The target is a phasin domain-containing protein.

Target sequence: MSLTNNWDGFLEAVRDGVVVLAKNTVNDAVSQAQNDAQAFIAKTETRLKRWGDALADGVIDLDDFEFLVGGQRDLAQLHALKAIGLAKAQLERFRQGLISLIVTSASEAVGL

Starting nanobody, numbered sequentially along its chain: QVQLQESGGGLVQAGGSLRLSCAVSGSDFSLYTMGWYRQAPGKQREFVASIKPDGRTRYRDSVKGRFTISRDNAKNTVYLQMNSLKPEDTAVYYCNAVRITYEDENGFETYWGQGTQVTVSS

Predicted complex (target, then binder):
Amino acid sequence: MSLTNNWDGFLEAVRDGVVVLAKNTVNDAVSQAQNDAQAFIAKTETRLKRWGDALADGVIDLDDFEFLVGGQRDLAQLHALKAIGLAKAQLERFRQGLISLIVTSASEAVGL
Amino acid sequence: QVQLQESGGGLVQAGGSLRLSCAVSGSDFSLYTMGWYRQAPGKQREFVASIKPDGRTRYRDSVKGRFTISRDNAKNTVYLQMNSLKPEDTAVYYCNAVRITYEDENGFETYWGQGTQVTVSS
């Protein structure tokens, strides 16, 4: 199934994963983590759909998808998490975890 | 311009073997992940196998153990060895080349061959 056609499944997987990620990286700031994850996905939606559809078709693999998504890391500005005064190291762990979560959530959504 | 030419298709009885080849011209073959796809009448094109520049391979589950993808960088050619063929393997098989590059707006370049017919009779 293409990522575009299962976009809602993808978003649900990310939302669920962000709960765990927020607990492990940013002091359980779930509301701020969800806002920042949603902002990142909104900024990258066209690219994520394009790359996720190529992943679903087998044109690229998960390593390729991770490389492409990782290249978008500067768009994860994390304004909501920054506003509550989290340490830079915590923000970096969340950013790295979010990239990984997007990769695994897309893999699940396309049935890999 | 990158050009892909498949060959080696044909008619074979179930249980038989075929070897497909795809010759690549017009670019540095060593930069590309090479792949095989197939499309049966009335169905969507589906992934069969791929091989990265570093030699890592990936297979559709239904062909694992029966099909082997390989590449010969000196000949700019990718191969698909198909053993234990079944009627459901009947399709047009397409060669594909992919390169990840930020110079492309899509983040990757992809090229397709014209296809070669494989028919497996029972």

Every structure and outcome here is computed by a predictive model, not measured in an assay.

## Mutant 1

What do Lys52Tyr in the binder's CDR2 and Glu105Arg and Phe108Arg in its CDR3 do together?

They cause a large predicted loss, with no reliable pose. In the parent, Lys52 forms salt bridges with target Asp61 and Asp64, Phe108 rests on target Trp51, Ala54 and Ile60, and Glu105 grazes target Arg50. Removing the bridging charge or putting a charge against the hydrophobic patch could each be costly.

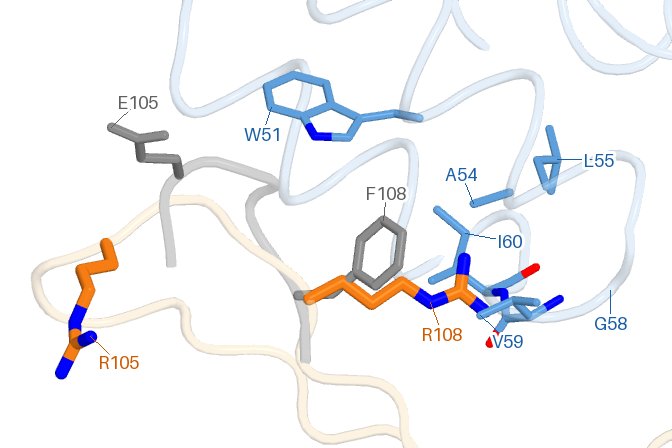
Phe108Arg and Glu105Arg on the parent's pose near target Trp51, Ala54 and Ile60, with old side chains gray, new ones orange and target residues blue. In every panel, a dashed line is a polar contact in that particular model; the description keeps to bonds found in a majority of the models.

## Mutant 2

How does Arg58Ser in CDR2 fare alongside Val98Ile and Tyr102Phe in CDR3?

The mutant scores far below the parent and cannot be placed with confidence. Binder Val98 and Tyr102 originally meet target Val59 and Phe67, respectively, and both receive similar side chains. The sharper change is at binder Arg58, which hydrogen-bonds to the target's Gly58 backbone and lies against its Asp61. Serine is probably too short to do either.

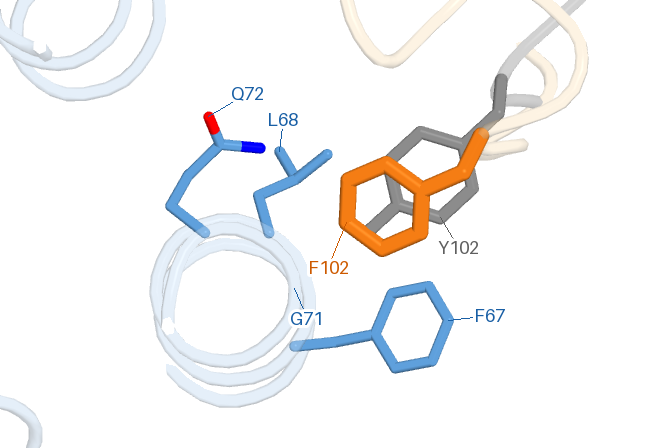
Tyr102Phe beside target Phe67, Leu68 and Gly71.

## Mutant 3

What follows from Lys52Ile with the CDR3 edits Val98Leu and Gly107Val?

Computed binding goes down steeply, and the pose becomes uncertain. Isoleucine cannot make the lysine's salt bridges, leucine adds bulk at target Val59, and valine adds a side chain where glycine skims target Trp51 and Leu68. Any of these could contribute.

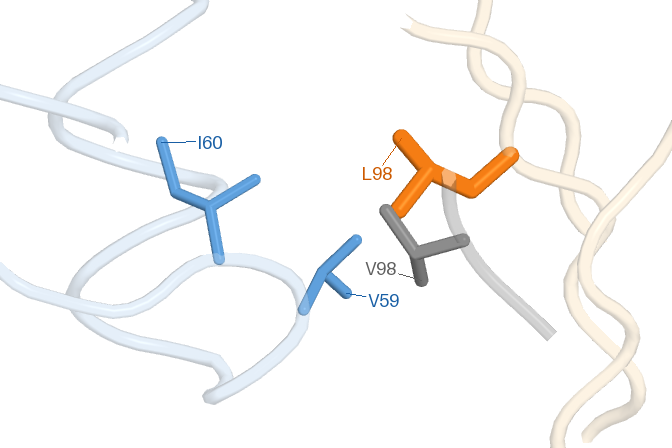
Val98Leu beside target Val59 and Ile60.

## Mutant 4

What happens with Ile100Val and Glu109Val, both in CDR3?

The result is a predicted gain, and this mutant becomes the parent. Val100 sits against target Asp64, Phe67 and Leu68, just as isoleucine does, while binder position 109 has no lasting contact in either form. The smaller side chain at 100 may fit more easily, but the contacts do not explain the gain.

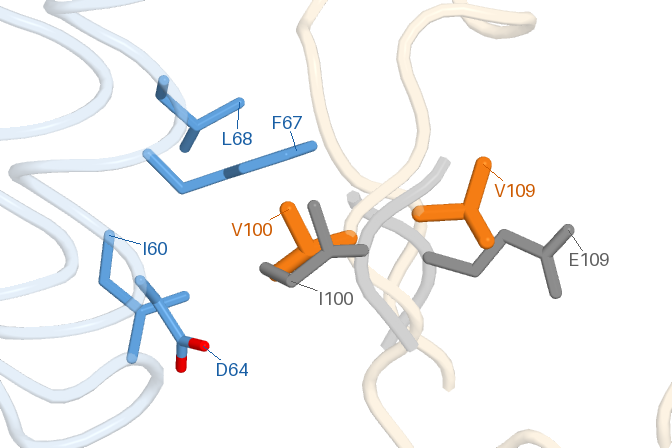
Ile100Val and Glu109Val, with target Asp64, Phe67 and Leu68.

## Mutant 5

Do Tyr102Phe and Asn106Tyr in CDR3 change the prediction?

The mutant scores about level with the parent, so neither edit is kept. Without a hydroxyl, Phe102 gives up the parent's hydrogen bonds to the target backbone at Phe67 and Gly71, but adds contact with target Trp51 and Leu68. Tyr106 trades asparagine's hydrogen bond to target Arg50 for a backbone one. These exchanges may roughly cancel.

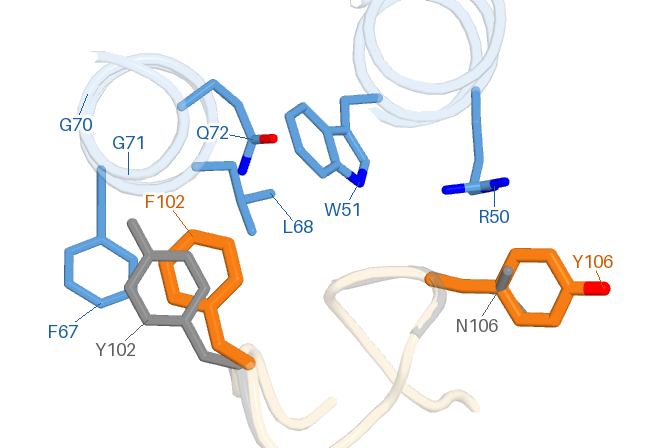
Tyr102Phe and Asn106Tyr among target Arg50, Trp51, Phe67 and Gly71.

## Mutant 6

What is the effect of combining Arg58Ser, Tyr102Val and Gly107Trp?

It is a large predicted loss, leaving no trustworthy pose. Serine and valine lack the groups with which binder Arg58 and Tyr102 reach the target backbone. Tryptophan may also crowd target Trp51 and Leu68, though the three effects cannot be separated.

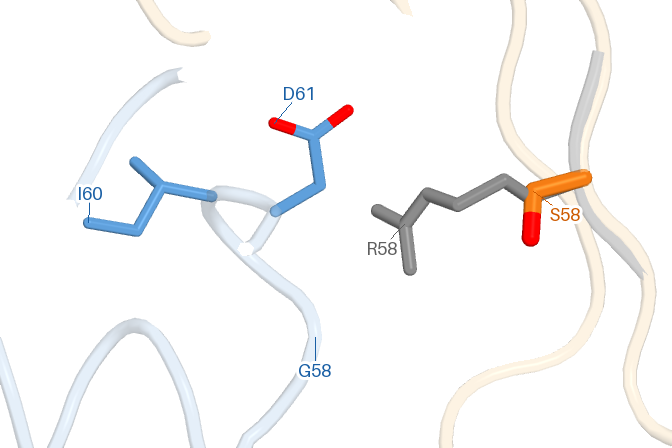
Arg58Ser on the parent's pose, near target Gly58, Ile60 and Asp61.

## Mutant 7

Where do the CDR3 edits Thr101Ser, Tyr102Ile and Glu105Pro leave the design?

It scores above the parent, and all three edits carry forward. Ile102 keeps contact with target Phe67 without tyrosine's hydrogen bonds, suggesting that a hydrophobic side chain suffices. Ser101 now brushes target Leu68, and Pro105 meets target Arg50 as lightly as glutamate does. Proline might steady the loop, but no new contact clearly accounts for the gain.

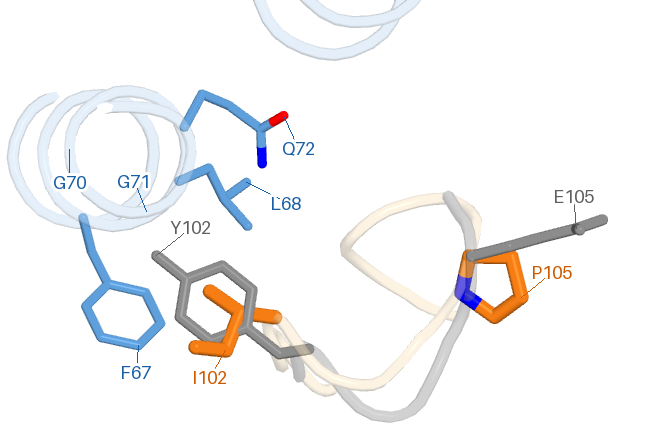
Tyr102Ile and Glu105Pro, with target Phe67, Leu68 and Gly71.

## Mutant 8

What comes of the neighbouring CDR3 edits Asn106Asp and Gly107Met?

Computed binding goes down sharply. The parent's Asn106 lies against target Arg50 and makes a backbone hydrogen bond with target Trp51. Asp106 holds neither, although its charge complements arginine. Met107 reaches target Leu68, and making room for it may pull its neighbour away.

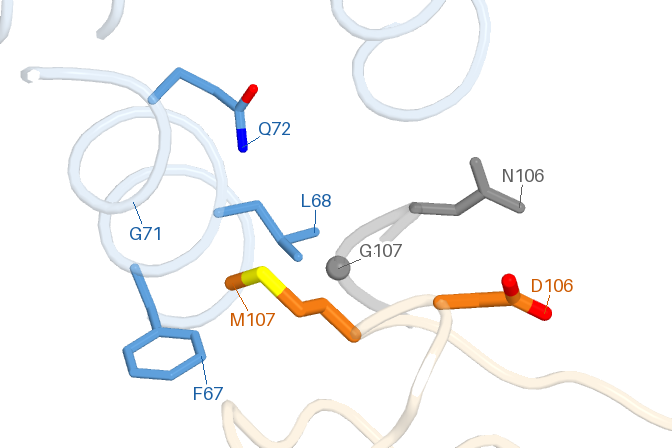
Asn106Asp and Gly107Met, with the parent overlaid on the new pose, near target Phe67 and Leu68.

## Mutant 9

How does the design respond to Ile102Leu and Gly107Pro?

It scores far below the parent. Leu102 adds contact with target Gly71, and binder Pro107 and Phe108 both press on target Leu68. Yet the unedited Asn106 loses its hold on target Arg50 and Trp51. This echoes mutant 8 and suggests that the loop needs glycine's small size or flexibility at 107.

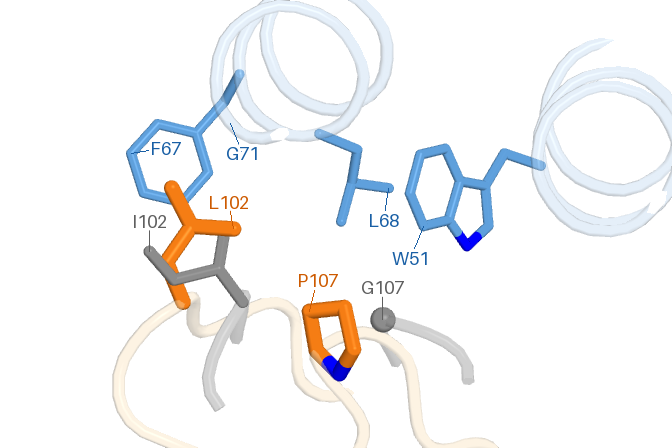
Ile102Leu and Gly107Pro beside target Trp51, Phe67, Leu68 and Gly71.

## Mutant 10

What about Arg58Pro in CDR2 with Pro105Ile in CDR3?

The pair brings a large predicted loss. Pro58 loses arginine's contacts with target Gly58 and Asp61, and the binder's framework Phe47 also leaves that glycine. New contacts from binder Lys52 and Arg56 to target Asp61 do not compensate. Since position 105 stays marginal to the interface, the CDR2 edit is the likelier cause.

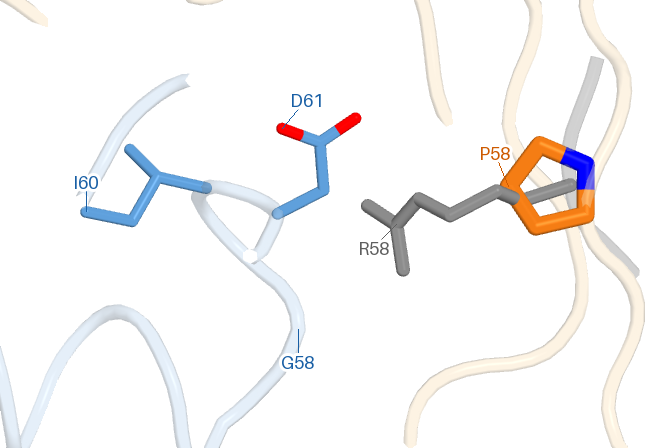
Arg58Pro beside target Gly58, Ile60 and Asp61.

## Mutant 11

How does Arg58Leu fare with Val100Ile, a return to the starting residue?

Computed binding drops a long way. Leu58 only grazes target Gly58, and the binder's framework Tyr37 loses its hydrogen bond to that glycine's backbone. Ile100 touches the same residues as valine. This points toward the missing arginine, although undoing part of mutant 4 may also matter.

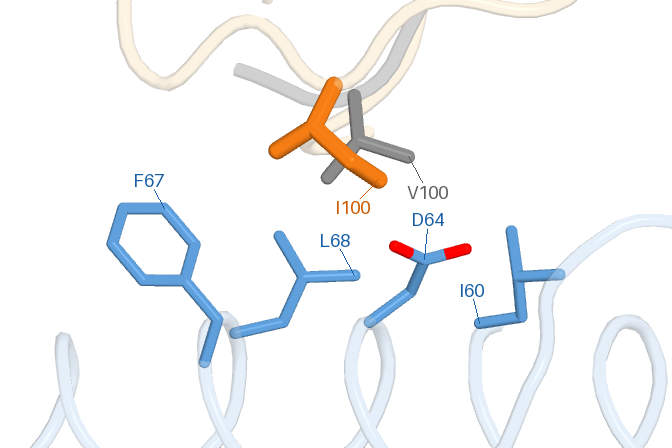
Val100Ile against target Asp64, Phe67 and Leu68.

## Mutant 12

What do Val98Glu, Gly107Arg and Phe108His do in CDR3?

The predicted loss is large, and no dependable pose emerges. In the parent, Val98 covers target Val59, while Phe108 covers target Arg50, Trp51 and Ala54. Polar replacements probably suit this largely nonpolar surface poorly, and arginine at 107 may distort the loop.

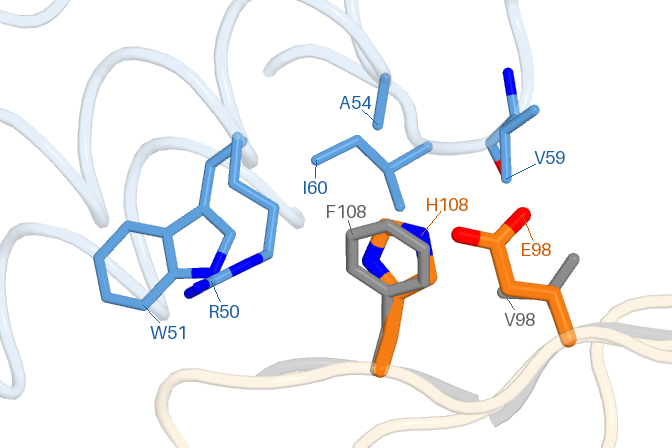
Phe108His and Val98Glu on the parent's pose, near target Trp51, Ala54 and Val59.

## Mutant 13

How do the CDR3 edits Val100Tyr, Asn106Tyr and Thr110Leu turn out?

Together they score far below the parent. Tyr100 adds a hydrogen bond to target Asp64, Leu110 settles against target Val59, and Tyr106 preserves asparagine's contacts. However, binder Ile102 comes off target Phe67, perhaps displaced by the bulky ring at 100. Added contacts do not guarantee a better fit.

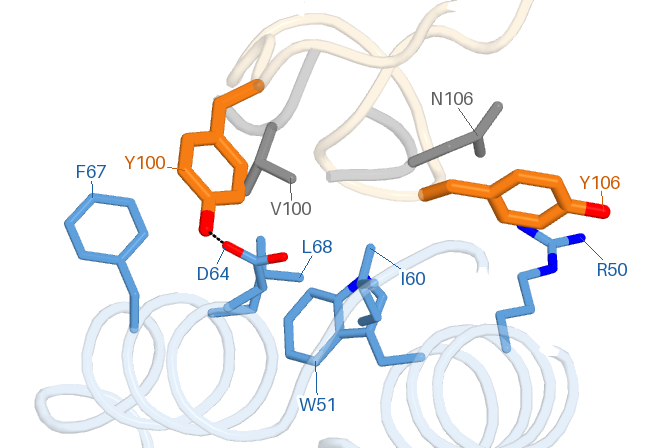
Val100Tyr and Asn106Tyr with target Arg50, Trp51, Asp64 and Phe67.

## Mutant 14

What results from Ile102Leu, Asn106Tyr and Thr110Gln?

Computed binding goes up, making this mutant the parent. Leu102 spans target Phe67, Leu68 and Gly71, where isoleucine meets only Phe67. Tyr106 adds a backbone hydrogen bond with target Arg50, and binder Phe108 gains contact with target Val59, which Gln110 merely brushes. No edit is isolated, but the result suggests that Leu102 and Tyr106 are not the main problems in mutants 9 and 13.

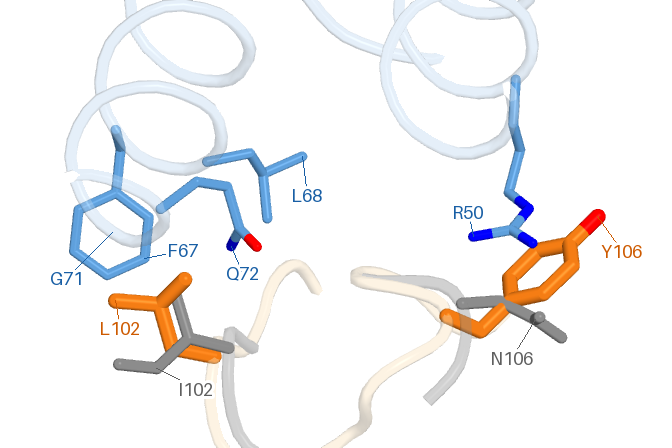
Ile102Leu and Asn106Tyr with target Arg50, Phe67, Leu68 and Gly71.

## Mutant 15

What happens when CDR3 takes Val98Leu and Tyr106Leu?

A large predicted loss follows. Leu98 reaches target Ile60 as well as Val59, but binder Tyr37 loses its hydrogen bond to the Val59 backbone, possibly through crowding. Leu106 stays against target Arg50 without the backbone hydrogen bond to it. Either change could be responsible.

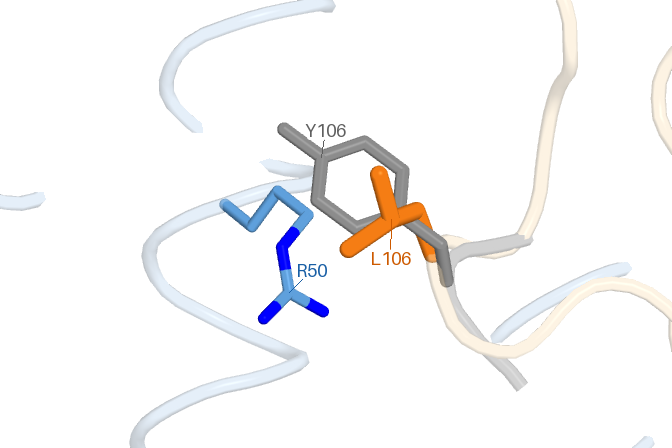
Tyr106Leu beside target Arg50.

## Mutant 16

Which way do Ser101Leu and Phe108Trp in CDR3 move the prediction?

Computed binding goes down by a wide margin. Leu101 loses serine's faint contact with target Leu68, Trp108 touches the same residues as phenylalanine, and binder Pro105 gains a backbone hydrogen bond with target Arg50. The contacts leave so large a drop unexplained.

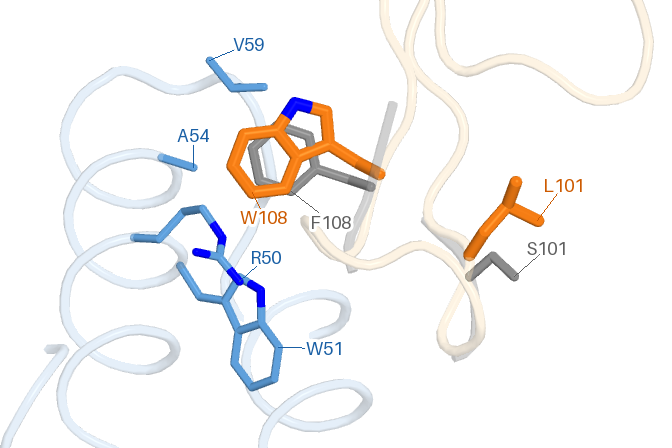
Phe108Trp and Ser101Leu, with target Arg50, Trp51, Ala54 and Val59.

## What the predictions favor

The best design is mutant 14, which scores far above the start and carries Ile100Val, Thr101Ser, Tyr102Leu, Glu105Pro, Asn106Tyr, Glu109Val and Thr110Gln.

Final sequence: QVQLQESGGGLVQAGGSLRLSCAVSGSDFSLYTMGWYRQAPGKQREFVASIKPDGRTRYRDSVKGRFTISRDNAKNTVYLQMNSLKPEDTAVYYCNAVRVSLEDPYGFVQYWGQGTQVTVSS

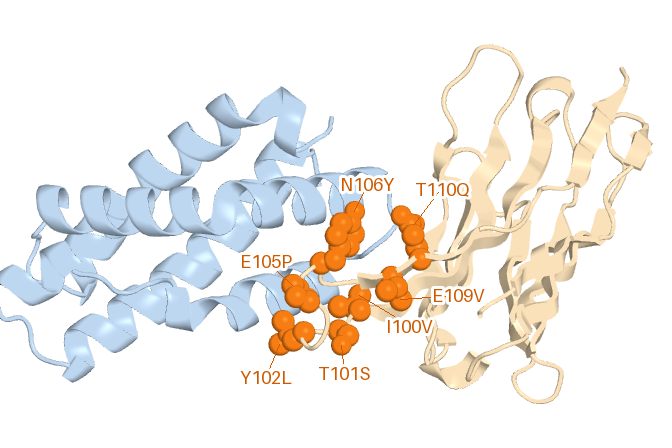
The final complex, with the target pale blue, the binder pale orange and side chains that differ from the start as orange spheres.

The predictions favor a positively charged CDR2 facing the target's acidic residues: Lys52 for target Asp61 and Asp64, Arg56 for target Asp63, and Arg58 for target Asp61 and the Gly58 backbone. In the framework, Tyr37 hydrogen-bonds to the target backbone at Gly58 and Val59, and Phe47 rests against the same loop.

In CDR3, they favor modestly sized hydrophobic side chains: Val98 on target Val59, with Val100 and Leu102 on target Phe67 and Leu68. Binder Phe108 covers the patch around target Trp51, while Tyr106 makes backbone hydrogen bonds with target Arg50 and Trp51.

Because every mutant combines edits, the cautions are inferences. The predictions argue against replacing binder Lys52, Arg58, Gly107 or Phe108, enlarging Val98 or Val100, or adding bulk that costs the hydrogen bonds made by binder positions 37 and 106.